The binder covers a patch of loops and neighboring helices on a flowering-plant CMP/dCMP-type deaminase domain-containing protein, where nonpolar side chains lie among charged and polar ones. It is a 79-residue minibinder that reaches this surface with its first and third helices.

Target sequence: MSSDELEGSRDCHTFMKRAIEEAKTALERLEVPVGCVIVKDGKVIASGSNRTNETRNATRHAEMEAIDTLLLLWQKDGLSQSDVAKIFSECVLYVTCEPCIMCAAALSYVSLFQMFYERGNPNAPKPHRAVVQL

Starting binder: NKRKKKRKKKKELLYILKVLRKIKENPDKSKNFSKKDMKEFDKFADEIWYAAYDMDHDPDVDYDVKKFEKRFKEFLKKL

All structures and binding changes here come from computational prediction, not from laboratory measurement. Every mutation is in the binder, and each mutant is compared with the parent sequence, the best design up to that point.

## Mutant 1

Q: K18, in helix 1, lies against target L27 and forms a salt bridge with target E28. Y53, in helix 3, contacts target V32 and C97 and hydrogen-bonds to N121. What does K18F/Y53H do?

A: It is predicted to bind far more weakly, and the model cannot place it reliably. Phenylalanine cannot pair with a carboxylate, and histidine is a more polar neighbor for valine, so either could be responsible. The parent sequence stays.

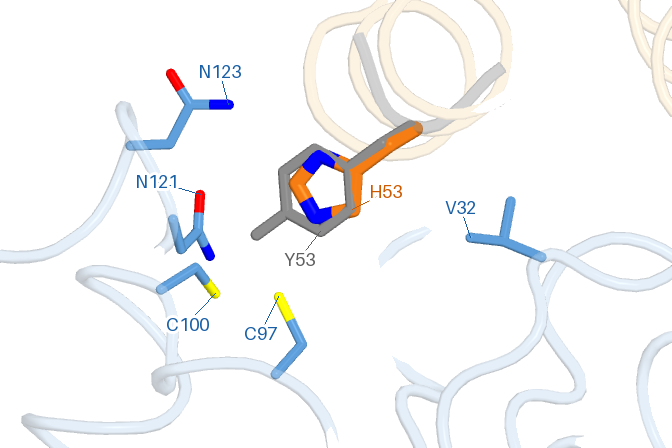
Y53H near target V32, C97 and N121, with the old side chain in gray, the new one in orange and target residues in blue. These views use one predicted model apiece and draw its polar contacts as dashes; the text counts only contacts that most of the models share.

## Mutant 2

Q: In helix 3, D46 forms a salt bridge with target R119, while Y50 leans on that arginine and hydrogen-bonds to the G120 backbone. How does D46Q/Y50W fare?

A: Predicted affinity is much lower, with no dependable binding mode. Removing both the negative charge and the tyrosine hydroxyl plausibly loosens the hold on this target loop.

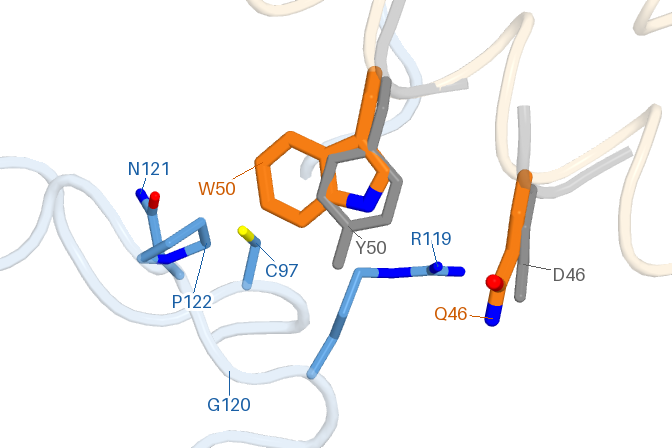
D46Q/Y50W beside target R119, G120 and P122.

## Mutant 3

Q: K18 pairs with target E28, and W49 in helix 3 rests on target V32, P33, V34, C97 and R119. What follows from K18R/W49F?

A: The pair is predicted to strengthen binding and becomes the parent sequence. F49 keeps the same partners with a smaller ring. R18 touches target L27, E28 and now L30, with a hydrogen bond to the E28 backbone replacing the salt bridge. Arginine's reach or a better-fitting ring may explain the gain, but their shares cannot be separated.

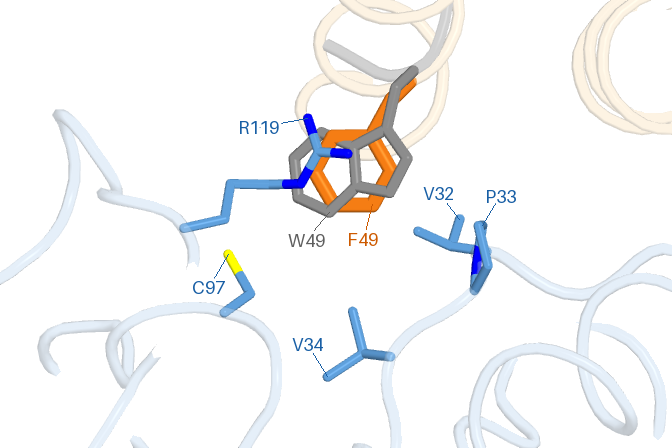
W49F among target V32, P33, V34, C97 and R119.

## Mutant 4

Q: In helix 1, K11 now touches target N53, and K22 forms a salt bridge with target E28. What is the effect of K11L/K22Y?

A: The change is computed to be unfavorable. L11 only grazes target L30 and N53, and Y22 finds no lasting partner. Both lysines apparently give up their contacts for little in return.

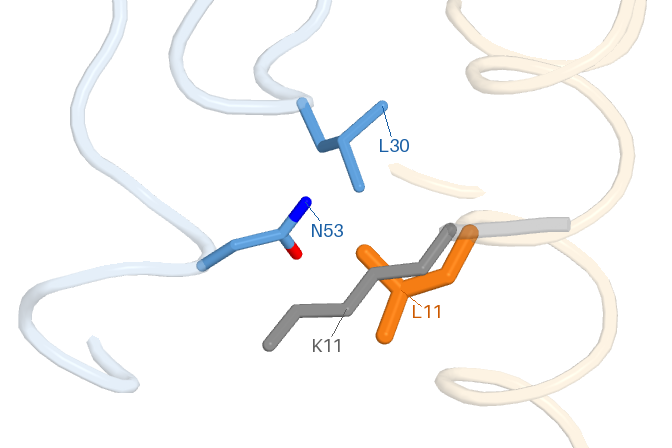
K11L near target L30 and N53.

## Mutant 5

Q: R21, in helix 1, contacts target K24 and L27, hydrogen-bonds to the K24 backbone and pairs with E28. A52, in helix 3, brushes target V32. What about R21K/A52L?

A: This mutant is predicted to bind more weakly. K21 retains only target L27, and L52 gains no further hold on V32. Binder L14 also loses target L27, and binder Y53 loses V32, so disturbed packing may matter alongside the missing polar bonds.

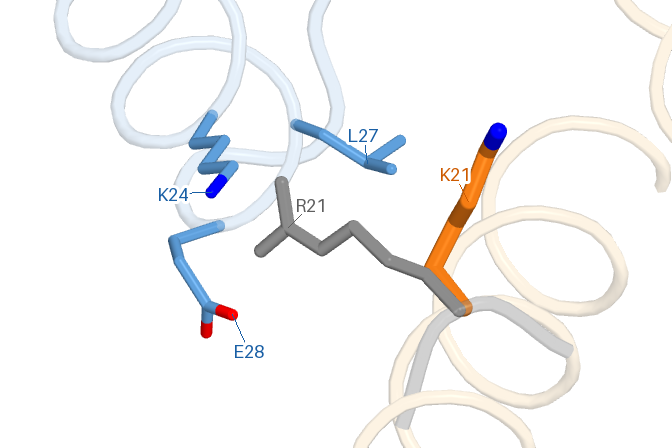
R21K beside target K24, L27 and E28.

## Mutant 6

Q: R7, early in helix 1, touches target N53 and R56, bringing like charges together. Binder loop residue N26 has no regular target partner. Does R7E/N26D change anything?

A: Predicted affinity is about the same, and the parent sequence stays. E7 just skims target R56, and D26 remains unengaged. Any relief from repulsion may be offset by lost contact.

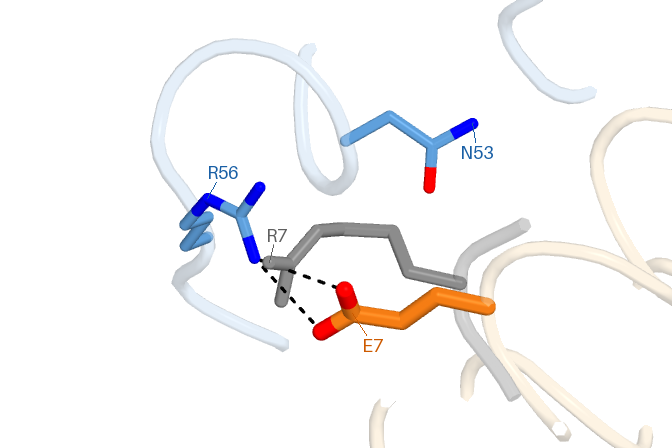
R7E near target N53 and R56.

## Mutant 7

Q: K10, in helix 1, hydrogen-bonds to target N53, and F49 covers the target patch around V32, P33 and V34. What happens with K10Q/F49D?

A: It is predicted to diminish binding sharply. Q10 preserves the hydrogen bond, while D49 trades the ring's packing for a salt bridge with target R119. Binder D46 loses its own bridge to R119, and Y50 its bond to target G120. The likely problem is a carboxylate on a largely nonpolar patch.

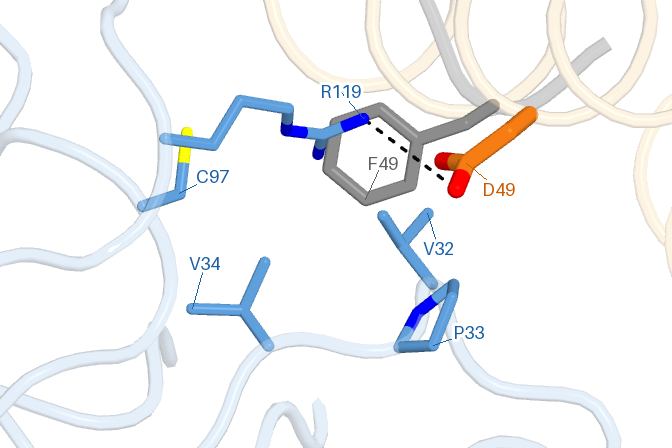
F49D among target V32, P33, V34, C97 and R119.

## Mutant 8

Q: R7 sits against target N53 and R56, and K22 pairs with target E28. Where does R7E/K22H lead?

A: Binding is predicted to be essentially unchanged, so the parent sequence is retained. E7 again makes only glancing contact with target R56, and H22 has no persistent partner. The K22 salt bridge appears dispensable here.

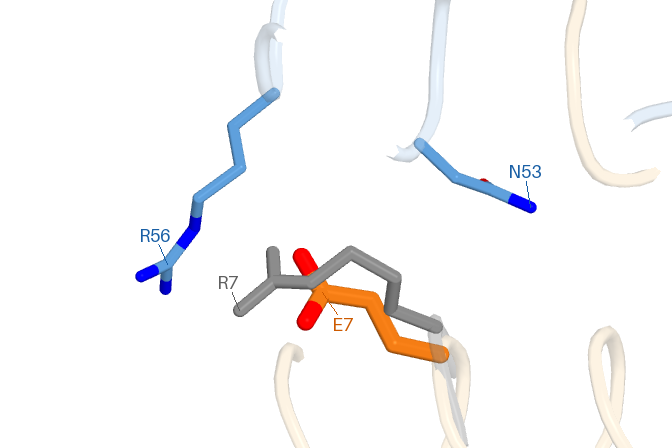
R7E beside target N53 and R56.

## Mutant 9

Q: R7 touches target N53 and R56, while R18 spans target L27, E28 and L30 and bonds to the E28 backbone. How does R7T/R18I compare?

A: It is computed to be strongly unfavorable, and its placement is uncertain. Since position 7 has tolerated glutamate, suspicion falls on I18, whose short, branched side chain cannot donate a hydrogen bond.

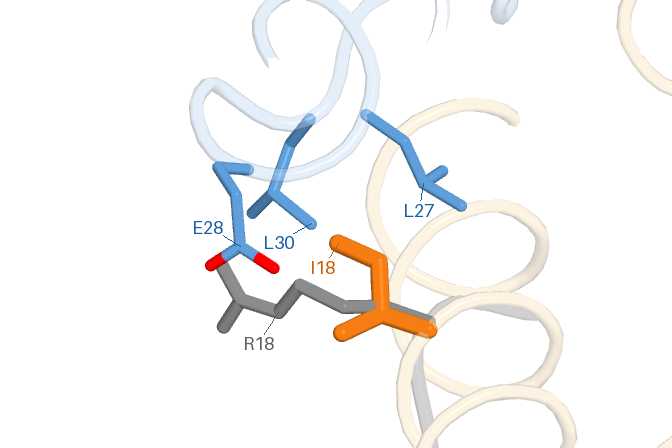
R18I, overlaid on the parent's pose, with target L27, E28 and L30.

## Mutant 10

Q: K11 contacts target N53, and R21 engages target K24, L27 and E28. What comes of K11A/R21L?

A: Predicted affinity is far lower. A11 has no sustained target contact, and L21 scarcely reaches L27. Shortening both side chains probably leaves helix 1 with too little purchase.

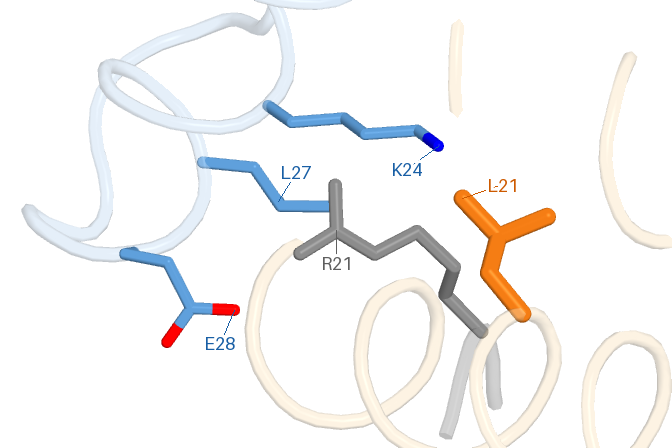
R21L near target K24, L27 and E28.

## Mutant 11

Q: Y15, in helix 1, lightly touches target L30, and nearby R18 hydrogen-bonds to the target E28 backbone. What does Y15Q/R18M do?

A: The mutations are predicted to weaken binding. Q15 settles against target L30, but M18 keeps only L27, and binder K22 loses its salt bridge. Methionine seems to supply some of arginine's packing without its polar attachment.

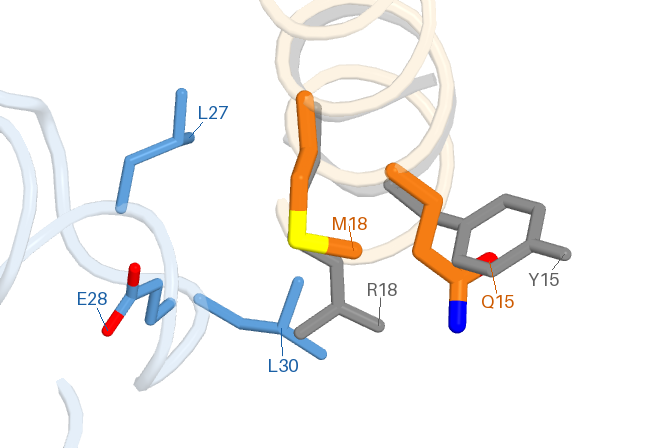
Y15Q/R18M beside target L27, E28 and L30.

## Mutant 12

Q: R7 lies by target N53 and R56, and R21 contacts target L27 while bonding to K24 and E28. How does R7M/R21F fare?

A: The computed effect is roughly neutral, and the parent sequence stands. M7 touches target N53 without the charge repulsion, and F21 rests on L27. The polar bonds of R21 are therefore not essential in this pairing, perhaps because the ring or M7 compensates.

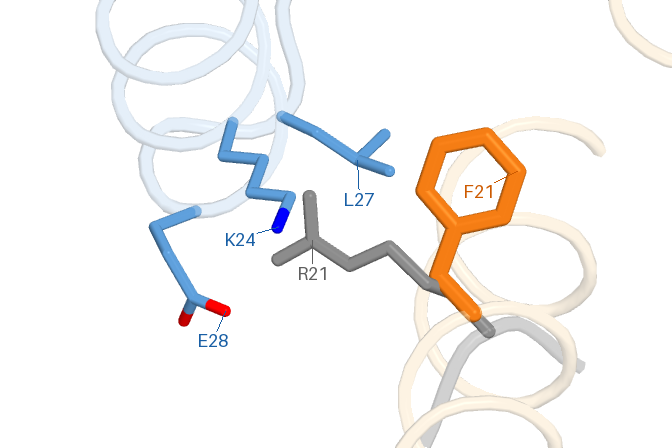
R21F beside target K24, L27 and E28.

## Mutant 13

Q: K10 bonds to target N53, and F49 fills the space by target V32, P33, V34, C97 and R119. What is the effect of K10R/F49N?

A: This mutant is predicted to bind much more weakly, with no trustworthy docked arrangement. K10R is conservative, so the small, polar N49 is the likelier cause. As with aspartate, the hydrophobic ring is gone.

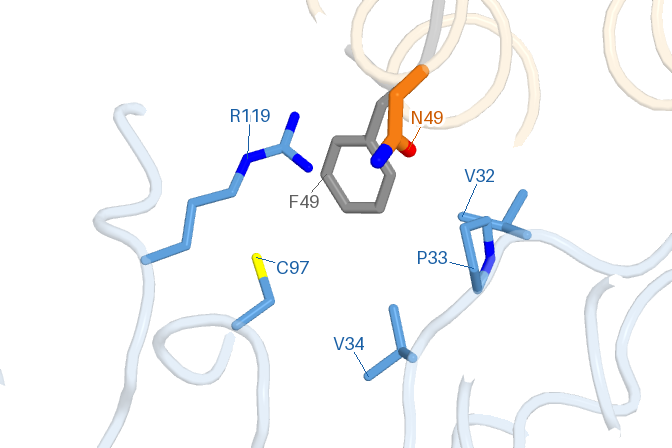
F49N among target V32, P33, V34, C97 and R119.

## Mutant 14

Q: L17, in helix 1, nestles against target L27 and P33, while Y50 contacts target R119 and bonds to the G120 backbone. What about L17Y/Y50N?

A: The pair is predicted to diminish binding greatly, and the model finds no clear way to seat it. Tyrosine may crowd the leucine's site, asparagine may fall short of the target loop, or both.

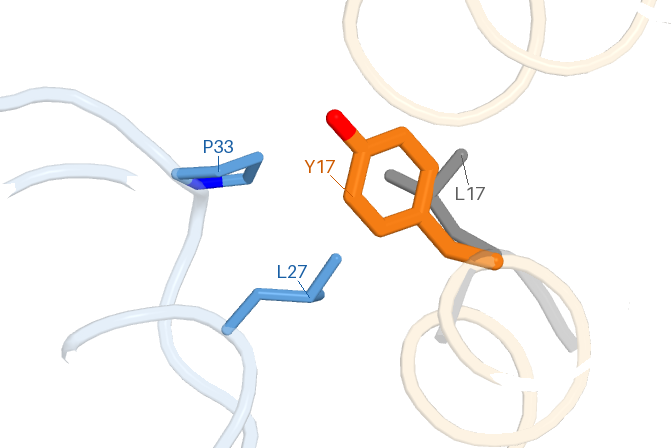
L17Y, superimposed on the parent's pose, with target L27 and P33.

## Mutant 15

Q: K10 hydrogen-bonds to target N53, and R18 reaches across target L27, E28 and L30. What follows from K10E/R18S?

A: The change is computed to be highly unfavorable. E10 still bonds to target N53, but S18 touches only L27. Binder R7 loses contact with target R56, and K22 its bridge to E28. Serine is probably too short, although the charge reversal at position 10 may contribute.

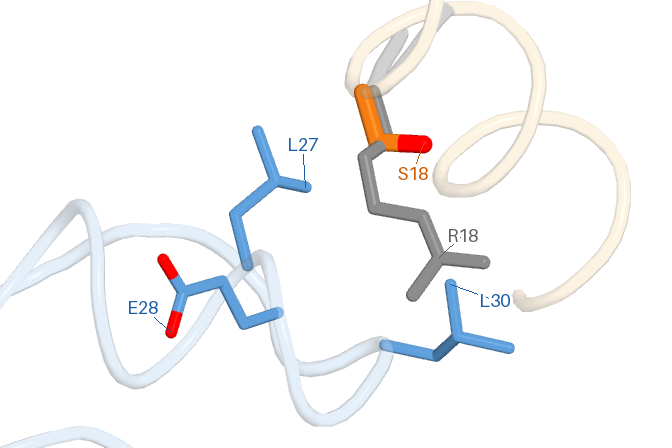
R18S near target L27, E28 and L30.

## Mutant 16

Q: K22 pairs with target E28, while Y53 contacts target V32, V34 and C97 and hydrogen-bonds to N121. What happens with K22N/Y53F?

A: Predicted affinity is much the same, leaving the parent sequence in place. N22 only brushes target E28, and F53 keeps the ring's contacts without the hydrogen bond. The tyrosine hydroxyl appears to add little.

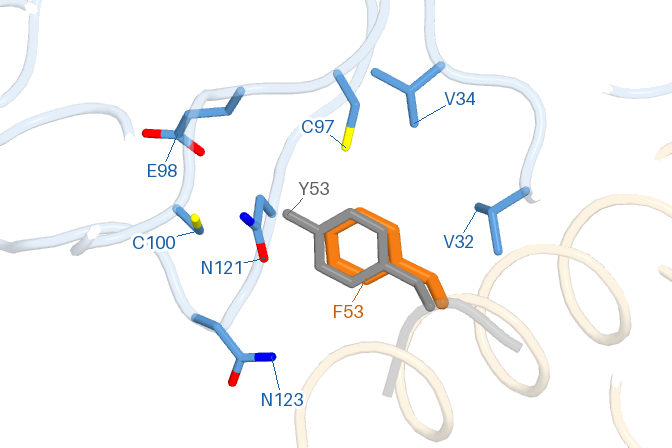
Y53F among target V32, V34, C97 and N121.

## Mutant 17

Q: Y53 sits against target V32, V34, C97 and N121, whereas K78, in helix 4, has no steady partner on the target. How does Y53L/K78I compare?

A: It is predicted to boost binding and becomes the parent sequence. L53 touches only target V32, and I78 remains unengaged. Binder H57 gains contact with target N123 but loses its hydrogen bond to H61. Leucine may let helix 3 settle differently, though the contacts do not clearly explain the gain, and K78I could act indirectly.

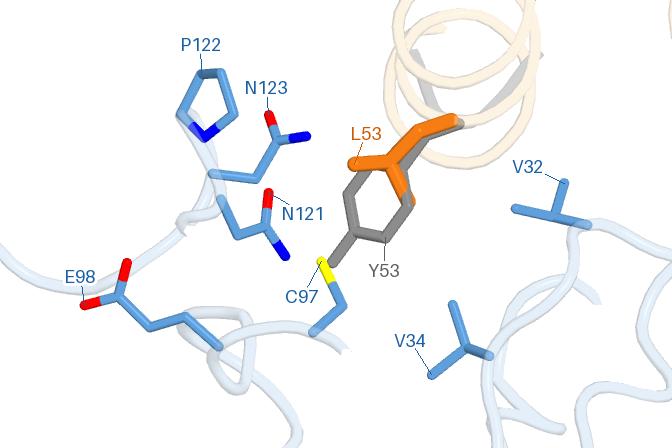
Y53L near target V32, V34, C97 and N121.

## Mutant 18

Q: K22 forms its salt bridge with target E28, and D56, in helix 3, touches target T52 and hydrogen-bonds to N50 and T52. What does K22H/D56Q do?

A: It is predicted to weaken binding severely, leaving the binder's position unresolved, and the parent sequence stays. K22H was tolerated alongside R7E, which points to D56Q. A longer, neutral amide may not reproduce aspartate's hydrogen bonds.

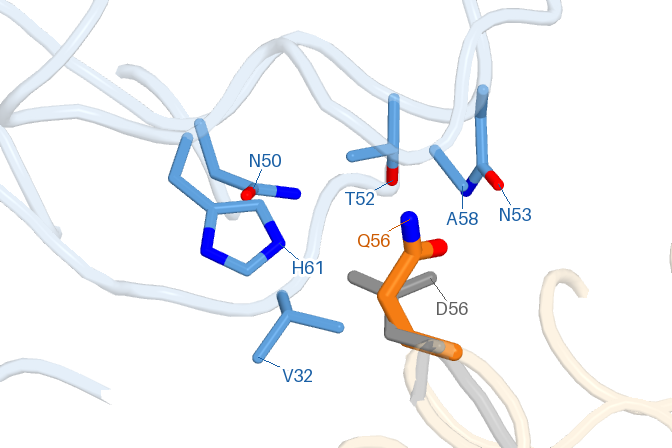
D56Q, overlaid on the parent's pose, with target N50, T52 and N53.

## What this target wants from a binder

The best design is mutant 17, which carries K18R/W49F/Y53L/K78I. It is predicted to bind more tightly than the starting binder, and its interface is modelled with confidence.

Final binder: NKRKKKRKKKKELLYILRVLRKIKENPDKSKNFSKKDMKEFDKFADEIFYAALDMDHDPDVDYDVKKFEKRFKEFLKIL

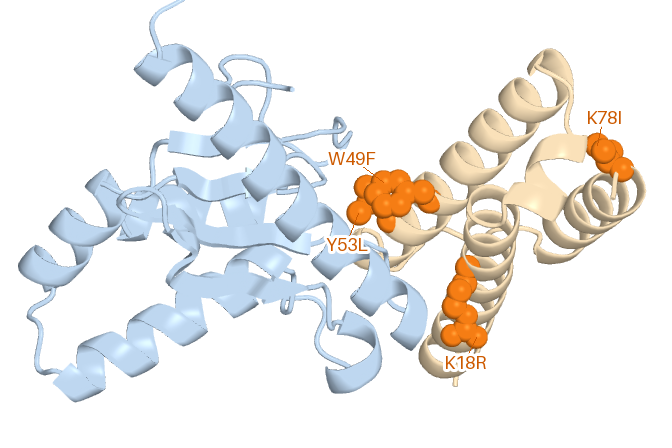
The final complex, with the target in pale blue, the binder in pale orange and side chains that differ from the start as orange spheres.

The predictions favor a nonpolar center. Binder F49 covers target V32, P33, V34 and C97, L53 meets V32, and L14 and L17 lie against the stretch from target L27 to P33. They favor an aromatic ring at position 49 and a hydrophobic side chain at 53, where no hydroxyl seems necessary.

Around this center, the predictions favor specific polar partners: arginine at 18 for the target E28 backbone, D46 for target R119, Y50 for the G120 backbone, and D56 for N50 and T52. Binder K10 and H57 add hydrogen bonds to target N53 and N123. Positions 7 and 22 look more forgiving, and position 21 accepts phenylalanine when paired with R7M.

The predictions argue against small polar residues at 49, short or nonpolar ones at 18, and extra bulk at 17 or 56. Every replacement of K11 or Y50 also came with lower predicted affinity. Because all mutations were made in pairs, these preferences remain inferences, firmest where several mutants agree.